# Substitutions in a nanobody designed against archaeal RNA polymerase

Target sequence, from an archaeal RNA polymerase: MNLIEQIQYEHKLALDHVRHLTRITRSEAEAVMAALDGLEHVDAYYAAKIADILPAHPDDVRAIFARERFSVGSDEIEAIIAAVQENTEA

Starting nanobody (VHH): QVQLQESGGGLVQAGGSLRLSCAASGTIYRIERMGWYRQAPGKERELVASIYSGGVTLYADSVKGRFTISRDNAKNTVYLQMNSLKPEDTAVYYCAVRDRKSYGSYDTVDYWGQGTQVTVSS

Here is the predicted structure of the unmutated complex.
Amino acid sequence: MNLIEQIQYEHKLALDHVRHLTRITRSEAEAVMAALDGLEHVDAYYAAKIADILPAHPDDVRAIFARERFSVGSDEIEAIIAAVQENTEA
Amino acid sequence: QVQLQESGGGLVQAGGSLRLSCAASGTIYRIERMGWYRQAPGKERELVASIYSGGVTLYADSVKGRFTISRDNAKNTVYLQMNSLKPEDTAVYYCAVRDRKSYGSYDTVDYWGQGTQVTVSS
């Protein structure tokens, strides 16, 4: 990869990170929290935390629950990511 | 305390469609999750599709684009529309419902149906 291509790639990565750091609207946050209803390990505290962090990848979700004694299964992780993705890109 | 009535299984040719239904009745407090699992002979039971009370749906990769889960909250009924069926979809399909143990409780109980056979012939 030449220097120009590496700079373009690094700019793309930085733009992706900025998009994930962008604060969502209150309406989007409420929609994310509502979509999380019924998930086994997502109470009101975790619903709010998820709406604040907006995890995009399984490791982001695992980090949110890292200090808990329970483990969050892959289906629940996928559901959390789906709730965020479906309710934050309107 | 919750009874599940499954219907819609049977024999169908490859490429065909079936619609499974599962109605939950009895003492229901708050259903948090409804879904379908399947088990073929010699294999472990696997998730096919689930729908949470908040509206999120999940599908096994093998059925994405072909199967659609939906629910009718007024009837406490979950449906699985199975299109473009393949012989590999042959299995016993089980309805599963997660309900709260009582009004105001966050503890849950999982209920399972008896299963319905789906056989897809070539």
């Amino acid at each position: 990869m030449n220097l120009i291509e590496q700079i373009q790639y690094e700019h793309k990565l930085a733009l992706d990170h900025v998009r994930h750091l962008t604060r969502i609207t209150r309406s989007e946050a409420e929609a994310v929290m509502a979509a999380l209803d019924g998930l086994e390990h997502v109470d009101a505290y975790y619903a709010a935390k998820i709406a604040d962090i907006l995890p995009a990848h399984p490791d982001d979700v695992r980090a949110i629950f890292a200090r808990e004694r329970f483990s969050v299964g892959s289906d629940e992780i996928e559901a959390i990511i789906a709730a965020v993705q479906e309710n934050t890109e309107a | 305390q919750v009874q599940l009535q499954e219907s819609g299984g049977g024999l169908v040719q490859a490429g065909g469609s079936l619609r499974l239904s599962c109605a939950a009745s009895g003492t229901i407090y708050r259903i948090e999750r409804m879904g379908w699992y399947r088990q073929a002979p010699g294999k472990e039971r696997e998730l096919v599709a689930s729908i949470y009370s908040g509206g999120v749906t999940l599908y096994a990769d093998s059925v994405k684009g072909r199967f659609t889960i939906s629910r009718d909250n007024a009837k406490n009924t979950v449906y699985l529309q199975m299109n473009s069926l393949k012989p590999e979809d042959t299995a016993v399909y089980y309805c599963a419902v997660r309900d709260r143990k009582s009004y105001g409780s966050y503890d849950t109980v999982d209920y399972w149906g008896q299963g319905t056979q789906v056989t897809v012939s070539s």

Residues were numbered sequentially along each chain, not by an antibody scheme. The starting site combined the target's Asp37–Glu40 loop with helical surface bearing Ala35, Ala79, Ala83 and the acidic Asp75 and Glu78. In the binder's CDR2, Tyr52, Val56 and Leu58 covered the helical surface, while Ser53 and Gly54 hydrogen-bonded to target Asp37. Binder Arg30, Lys64 and Arg98 formed salt bridges with target Asp37, Glu78 and Glu40, respectively.

All structures and binding outcomes were predictions, with no experimental measurements behind them. Each mutant was built from, and compared with, the best design so far, termed the baseline.

## p.Tyr52Phe and p.Ser53Ala

For p.Tyr52Phe with p.Ser53Ala, binding was expected to rise. Binder Phe52 kept the ring's contacts with target Leu39 and Ala79, while Ala53 rested against target Asp37 without serine's hydrogen bonds. Removing hydroxyls may have made this surface easier to bury, although neither substitution was tested alone. The mutant became the baseline.

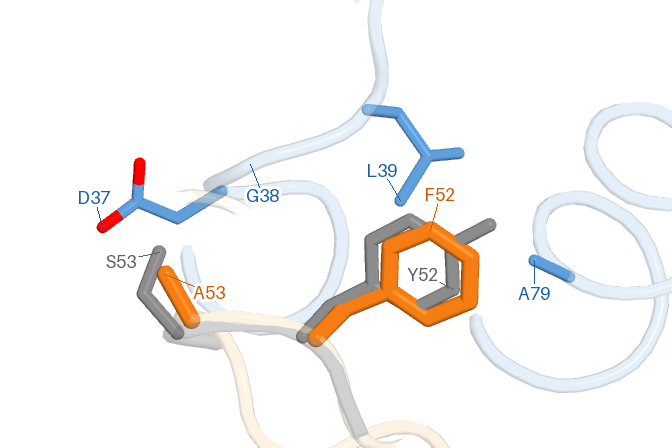
The p.Tyr52Phe and p.Ser53Ala substitutions, with old side chains in gray, new ones in orange, and target Asp37, Gly38, Leu39 and Ala79 in blue. Each close-up shows one of several predicted models, with close polar atoms joined by dashes; some don't hold up in repeat predictions, and the text doesn't count them.

## p.Phe52Leu and p.Ala53Ser

The mutant carrying p.Phe52Leu and p.Ala53Ser was predicted to be a far weaker binder than the baseline. It could not be placed reliably on the target. Since the starting binder had accommodated Ser53, the likelier cause was loss of the aromatic ring over target Leu39 and Ala79.

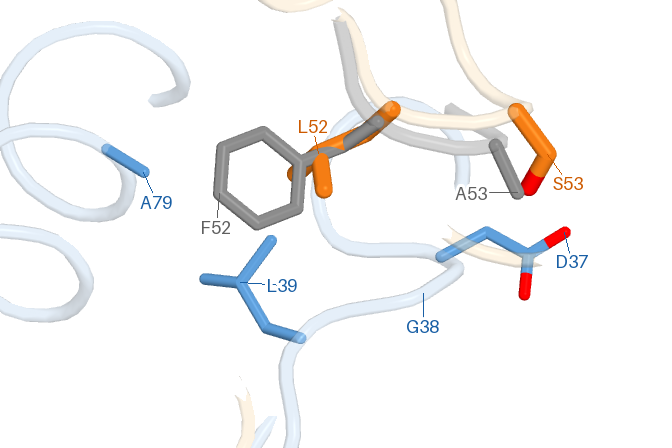
The p.Phe52Leu and p.Ala53Ser substitutions, overlaid on the baseline pose near target Asp37, Leu39 and Ala79.

## p.Glu32Leu and p.Phe52Tyr

With p.Glu32Leu and p.Phe52Tyr in place, the binder roughly matched the baseline in predicted affinity. Leu32 in CDR1 lay against target Gly38, as glutamate had, and Tyr52 retained contact with target Leu39 and Ala79. Both substitutions may have been neutral, or their effects may have cancelled. The baseline was kept.

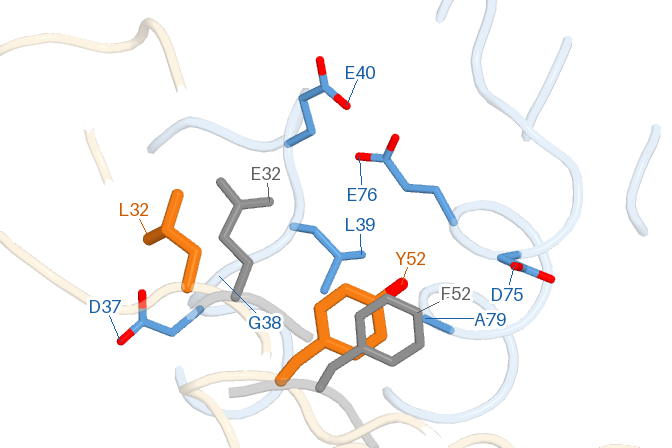
The p.Glu32Leu and p.Phe52Tyr substitutions beside target Gly38, Leu39 and Ala79.

## p.Phe52Leu and p.Gly54Ala

The computed binding outcome for p.Phe52Leu with p.Gly54Ala was a large loss against the baseline. No dependable binding geometry emerged. The binder again lacked its ring at position 52, and alanine's methyl group may also have crowded the backbone hydrogen bond between position 54 and target Asp37.

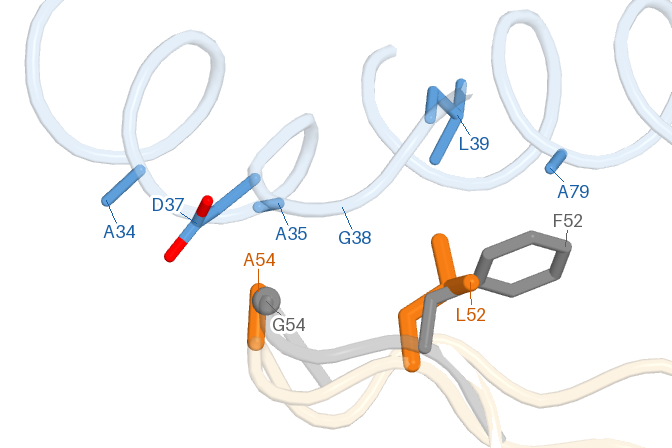
The p.Phe52Leu and p.Gly54Ala substitutions, superposed on the baseline pose near target Asp37, Leu39 and Ala79.

## p.Arg33Ser and p.Tyr103Gln

Where p.Arg33Ser and p.Tyr103Gln were made, predicted affinity dropped sharply, and the binder's placement became uncertain. In the baseline, CDR1 Arg33 formed a salt bridge with target Asp75, whereas CDR3 Tyr103 had no consistent contact. Loss of the charge pair was therefore the simpler explanation.

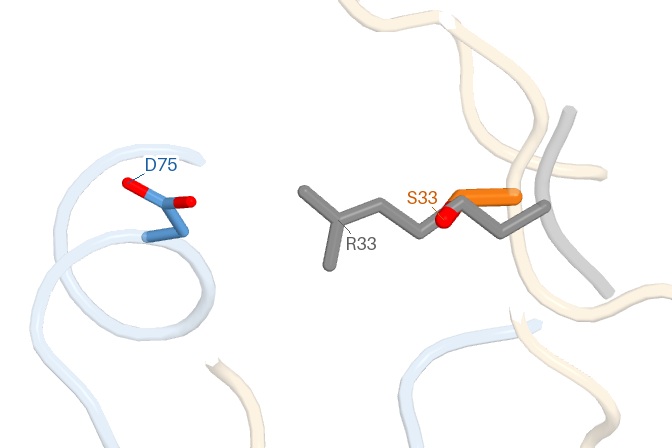
The p.Arg33Ser substitution beside target Asp75.

## p.Gly54Ser and p.Leu58Trp

For p.Gly54Ser with p.Leu58Trp, binding was expected to fall steeply. No convincing complex was obtained. Binder Leu58 had fitted against target Asp75, Glu78 and Ala79, where an indole may have been too bulky, and serine may have disturbed the close backbone approach to target Asp37.

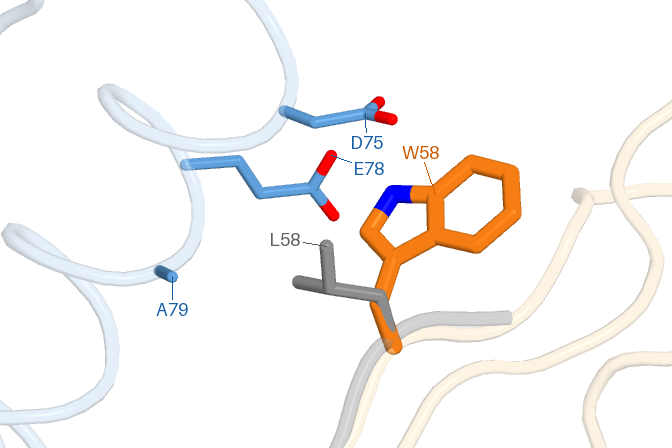
The p.Leu58Trp substitution, overlaid on the baseline pose near target Asp75, Glu78 and Ala79.

## p.Val56Ile and p.Asp99Glu

The mutant carrying p.Val56Ile and p.Asp99Glu was predicted to be a stronger binder than the baseline. Ile56 kept valine's contacts with target Ala35, Ala79 and Ala83 and also reached Ala82, plausibly because its extra carbon filled space above these short side chains. Glu99 in CDR3, like the aspartate before it, made no lasting contact, but binder Tyr106 now met target His41 and Phe70. Either region could have contributed, and both substitutions were carried forward.

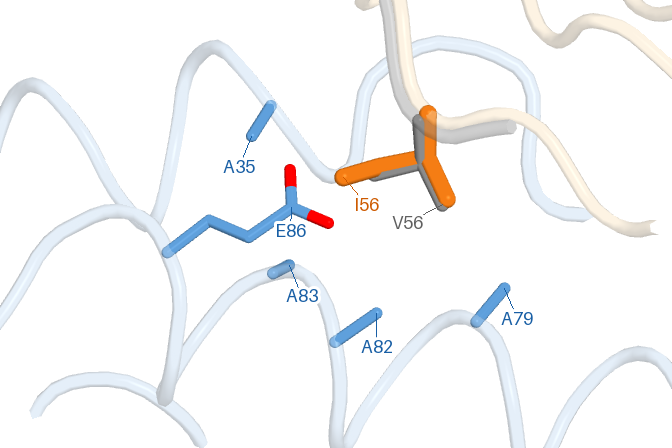
The p.Val56Ile substitution among target Ala35, Ala79, Ala82 and Ala83.

## p.Glu32Leu and p.Tyr106Phe

With p.Glu32Leu and p.Tyr106Phe in place, the binder was predicted to outperform the baseline. Position 32 still touched target Gly38, while Phe106 kept contact with target His41 and Phe70 and added Asp43. Shedding a negative charge near an acidic loop may have helped, as may a closer fit of the ring without its hydroxyl. This mutant became the baseline.

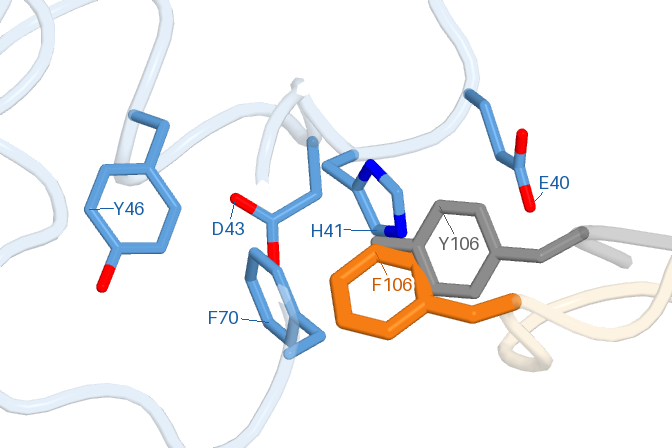
The p.Tyr106Phe substitution beside target His41, Asp43 and Phe70.

## p.Gly54Asn and p.Phe106Leu

The modelled binding outcome for p.Gly54Asn with p.Phe106Leu was a large loss. The binder's orientation was unresolved. Asparagine may have obstructed the backbone pairing with target Asp37, and leucine lacked the flat face that phenylalanine had presented to target His41 and Phe70.

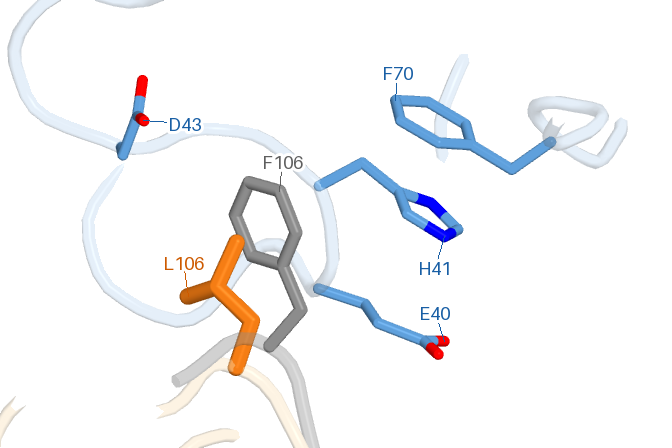
The p.Phe106Leu substitution, superposed on the baseline pose near target His41, Asp43 and Phe70.

## p.Leu58Thr and p.Arg98Asp

Where p.Leu58Thr and p.Arg98Asp were made, computed affinity fell far below the baseline, with no trustworthy placement. CDR3 Arg98 had paired with target Glu40, so aspartate probably turned attraction into repulsion. Threonine also offered less nonpolar surface to the target helix around Ala79.

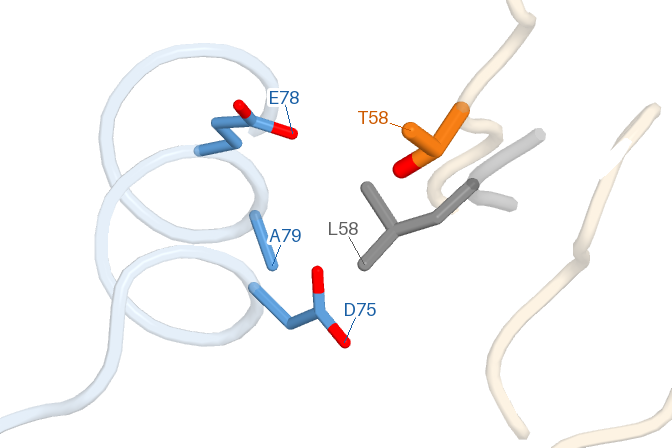
The p.Leu58Thr substitution beside target Asp75, Glu78 and Ala79.

## p.Ile56Phe and p.Phe106Arg

For p.Ile56Phe with p.Phe106Arg, binding was expected to fall greatly. The complex was poorly defined. A rigid ring may have overfilled the target's alanine patch, and arginine may have been a poor replacement for aromatic packing on target His41 and Phe70, despite the nearby acids.

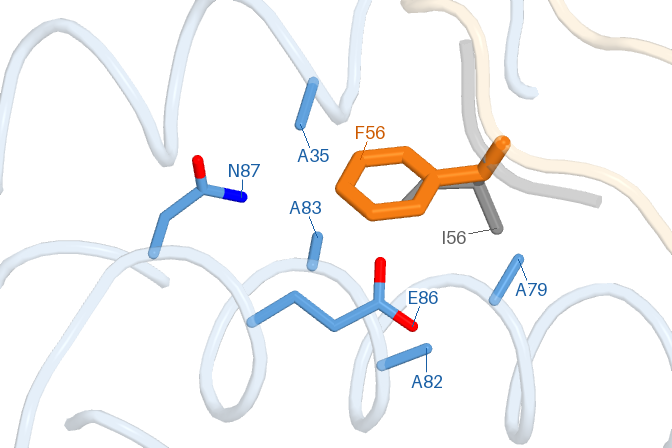
The p.Ile56Phe substitution among target Ala35, Ala79, Ala82 and Ala83.

## p.Ala53Ser and p.Ile56Tyr

The mutant carrying p.Ala53Ser and p.Ile56Tyr was predicted to be a much weaker binder, and it lacked a reliable orientation. Ser53 had fitted beside target Asp37 in the starting design, so suspicion fell mainly on tyrosine, which brought both bulk and a hydroxyl to the target's alanine patch.

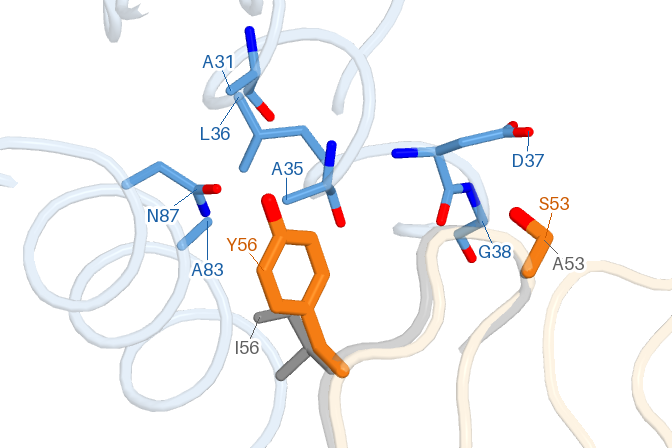
The p.Ala53Ser and p.Ile56Tyr substitutions, overlaid on the baseline pose near target Ala35, Asp37 and Ala83.

## p.Arg33Leu and p.Arg100Tyr

With p.Arg33Leu and p.Arg100Tyr in place, the binder was predicted to underperform the baseline by a wide margin. Its contacts could not be assigned. Binder Arg33 had lain against target Asp75 in a salt bridge, and CDR3 Arg100 had hydrogen-bonded to the backbone of target Glu40. Removing both positive charges probably reduced attraction to this acidic surface.

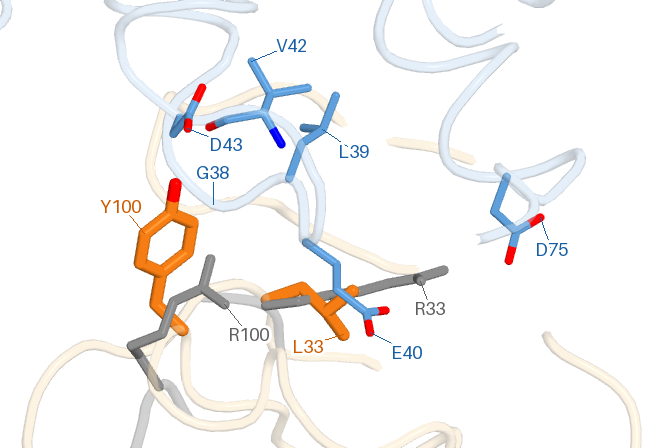
The p.Arg33Leu and p.Arg100Tyr substitutions, superposed on the baseline pose near target Glu40 and Asp75.

## p.Arg98Asn and p.Phe106Asn

The predicted binding outcome for p.Arg98Asn with p.Phe106Asn was a heavy loss. No credible arrangement was found. Short, neutral and polar, asparagine could supply neither the salt bridge to target Glu40 nor, presumably, the broad packing against target His41 and Phe70.

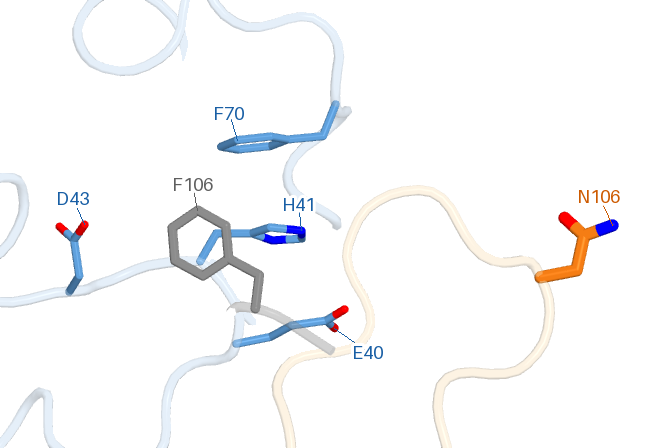
The p.Phe106Asn substitution, overlaid on the baseline pose near target Glu40, His41, Asp43 and Phe70.

## p.Arg30Asp and p.Gly54His

Where p.Arg30Asp and p.Gly54His were made, modelled affinity declined steeply, leaving the binding mode in doubt. Both original residues had engaged target Asp37, CDR1 Arg30 through its charge and Gly54 through its backbone. Repulsion from the new aspartate, crowding by histidine, or both could have been responsible.

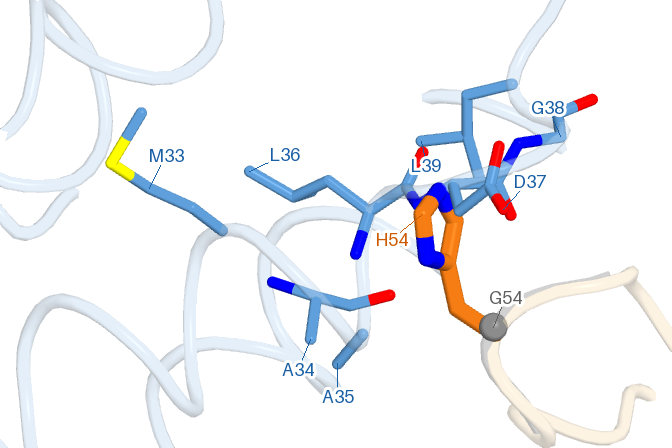
The p.Gly54His substitution, superposed on the baseline pose beside target Met33 through Leu39.

## p.Leu32Pro and p.Tyr103Trp

For p.Leu32Pro with p.Tyr103Trp, binding was expected to fall sharply. The mutant could not be positioned with confidence. Binder Tyr103, earlier without a consistent partner, lay against target Leu3, Gln6 and Ile7 in this baseline and hydrogen-bonded to Glu10. Tryptophan may have spoiled that fit, while proline may have distorted CDR1 beside target Gly38.

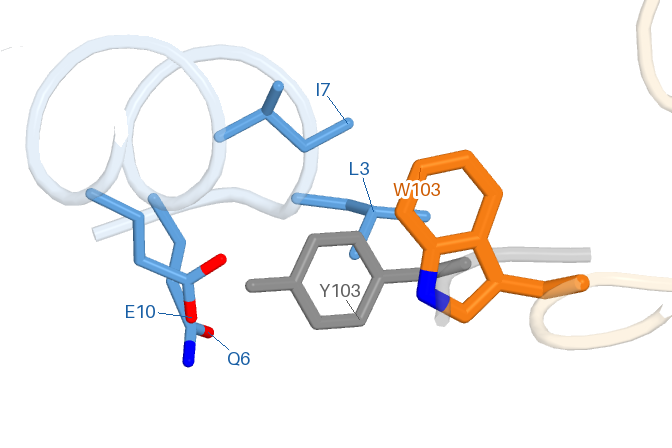
The p.Tyr103Trp substitution beside target Leu3, Gln6, Ile7 and Glu10.

## p.Leu58Gly and p.Phe106Leu

The mutant carrying p.Leu58Gly and p.Phe106Leu was predicted to be a far weaker binder than the baseline. Neither new residue kept a stable target contact, and binder Arg33 lost its packing against target Asp75. A new backbone hydrogen bond between binder Ala53 and target Asp37 apparently could not offset the loss of packing at both substituted positions.

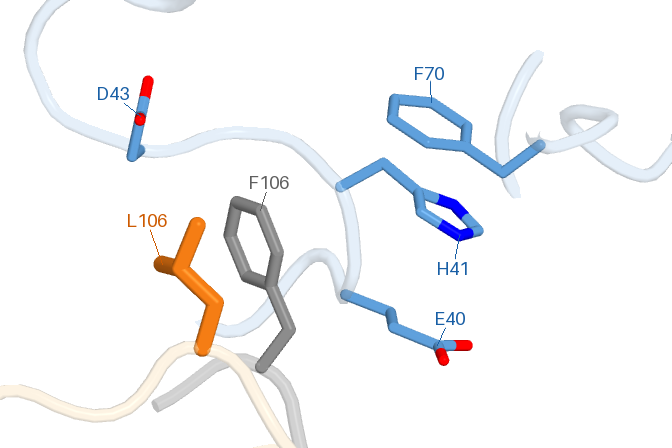
The p.Phe106Leu substitution with target Glu40, His41, Asp43 and Phe70.

## Final design and target preferences

The best design carried p.Glu32Leu, p.Tyr52Phe, p.Ser53Ala, p.Val56Ile, p.Asp99Glu and p.Tyr106Phe, and was predicted to bind far better than the starting nanobody.

Final sequence: QVQLQESGGGLVQAGGSLRLSCAASGTIYRILRMGWYRQAPGKERELVASIFAGGITLYADSVKGRFTISRDNAKNTVYLQMNSLKPEDTAVYYCAVRERKSYGSFDTVDYWGQGTQVTVSS

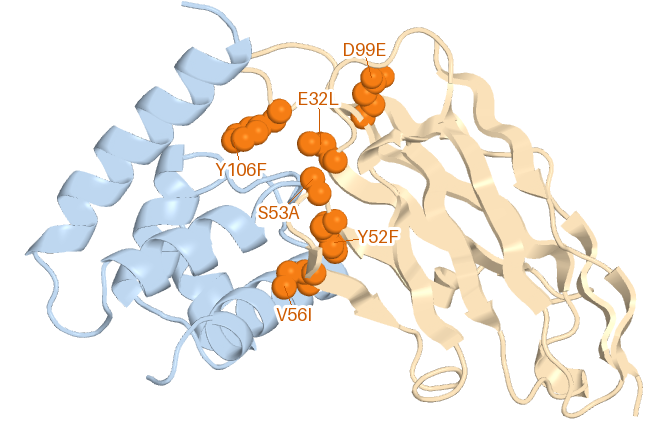
The final complex, with the target in pale blue, the binder in pale orange and side chains that differ from the start as orange spheres.

Because substitutions came in pairs, preferences at single positions remained inferences. The predictions favored nonpolar binder side chains sized to each patch: an aromatic ring at 52 against target Leu39 and Ala79, isoleucine at 56 over the alanines, leucine at 58 along the helix, and phenylalanine at 106 against target His41 and Phe70. Binder Leu32, Ala53 and Gly54 suited the target's Asp37–Gly38 segment, and binder Tyr103 supplied packing and a hydrogen bond at the target's N-terminal helix.

Around this core, the predictions favored keeping binder Arg30, Arg33 and Arg98 opposite target Asp37, Asp75 and Glu40, with binder Arg100 at the Glu40 backbone. They disfavored designs that removed these arginines, added a side chain at 54, put a ring at 56, shrank or enlarged Leu58, gave up the ring at 52 or 106, or combined proline at 32 with tryptophan at 103.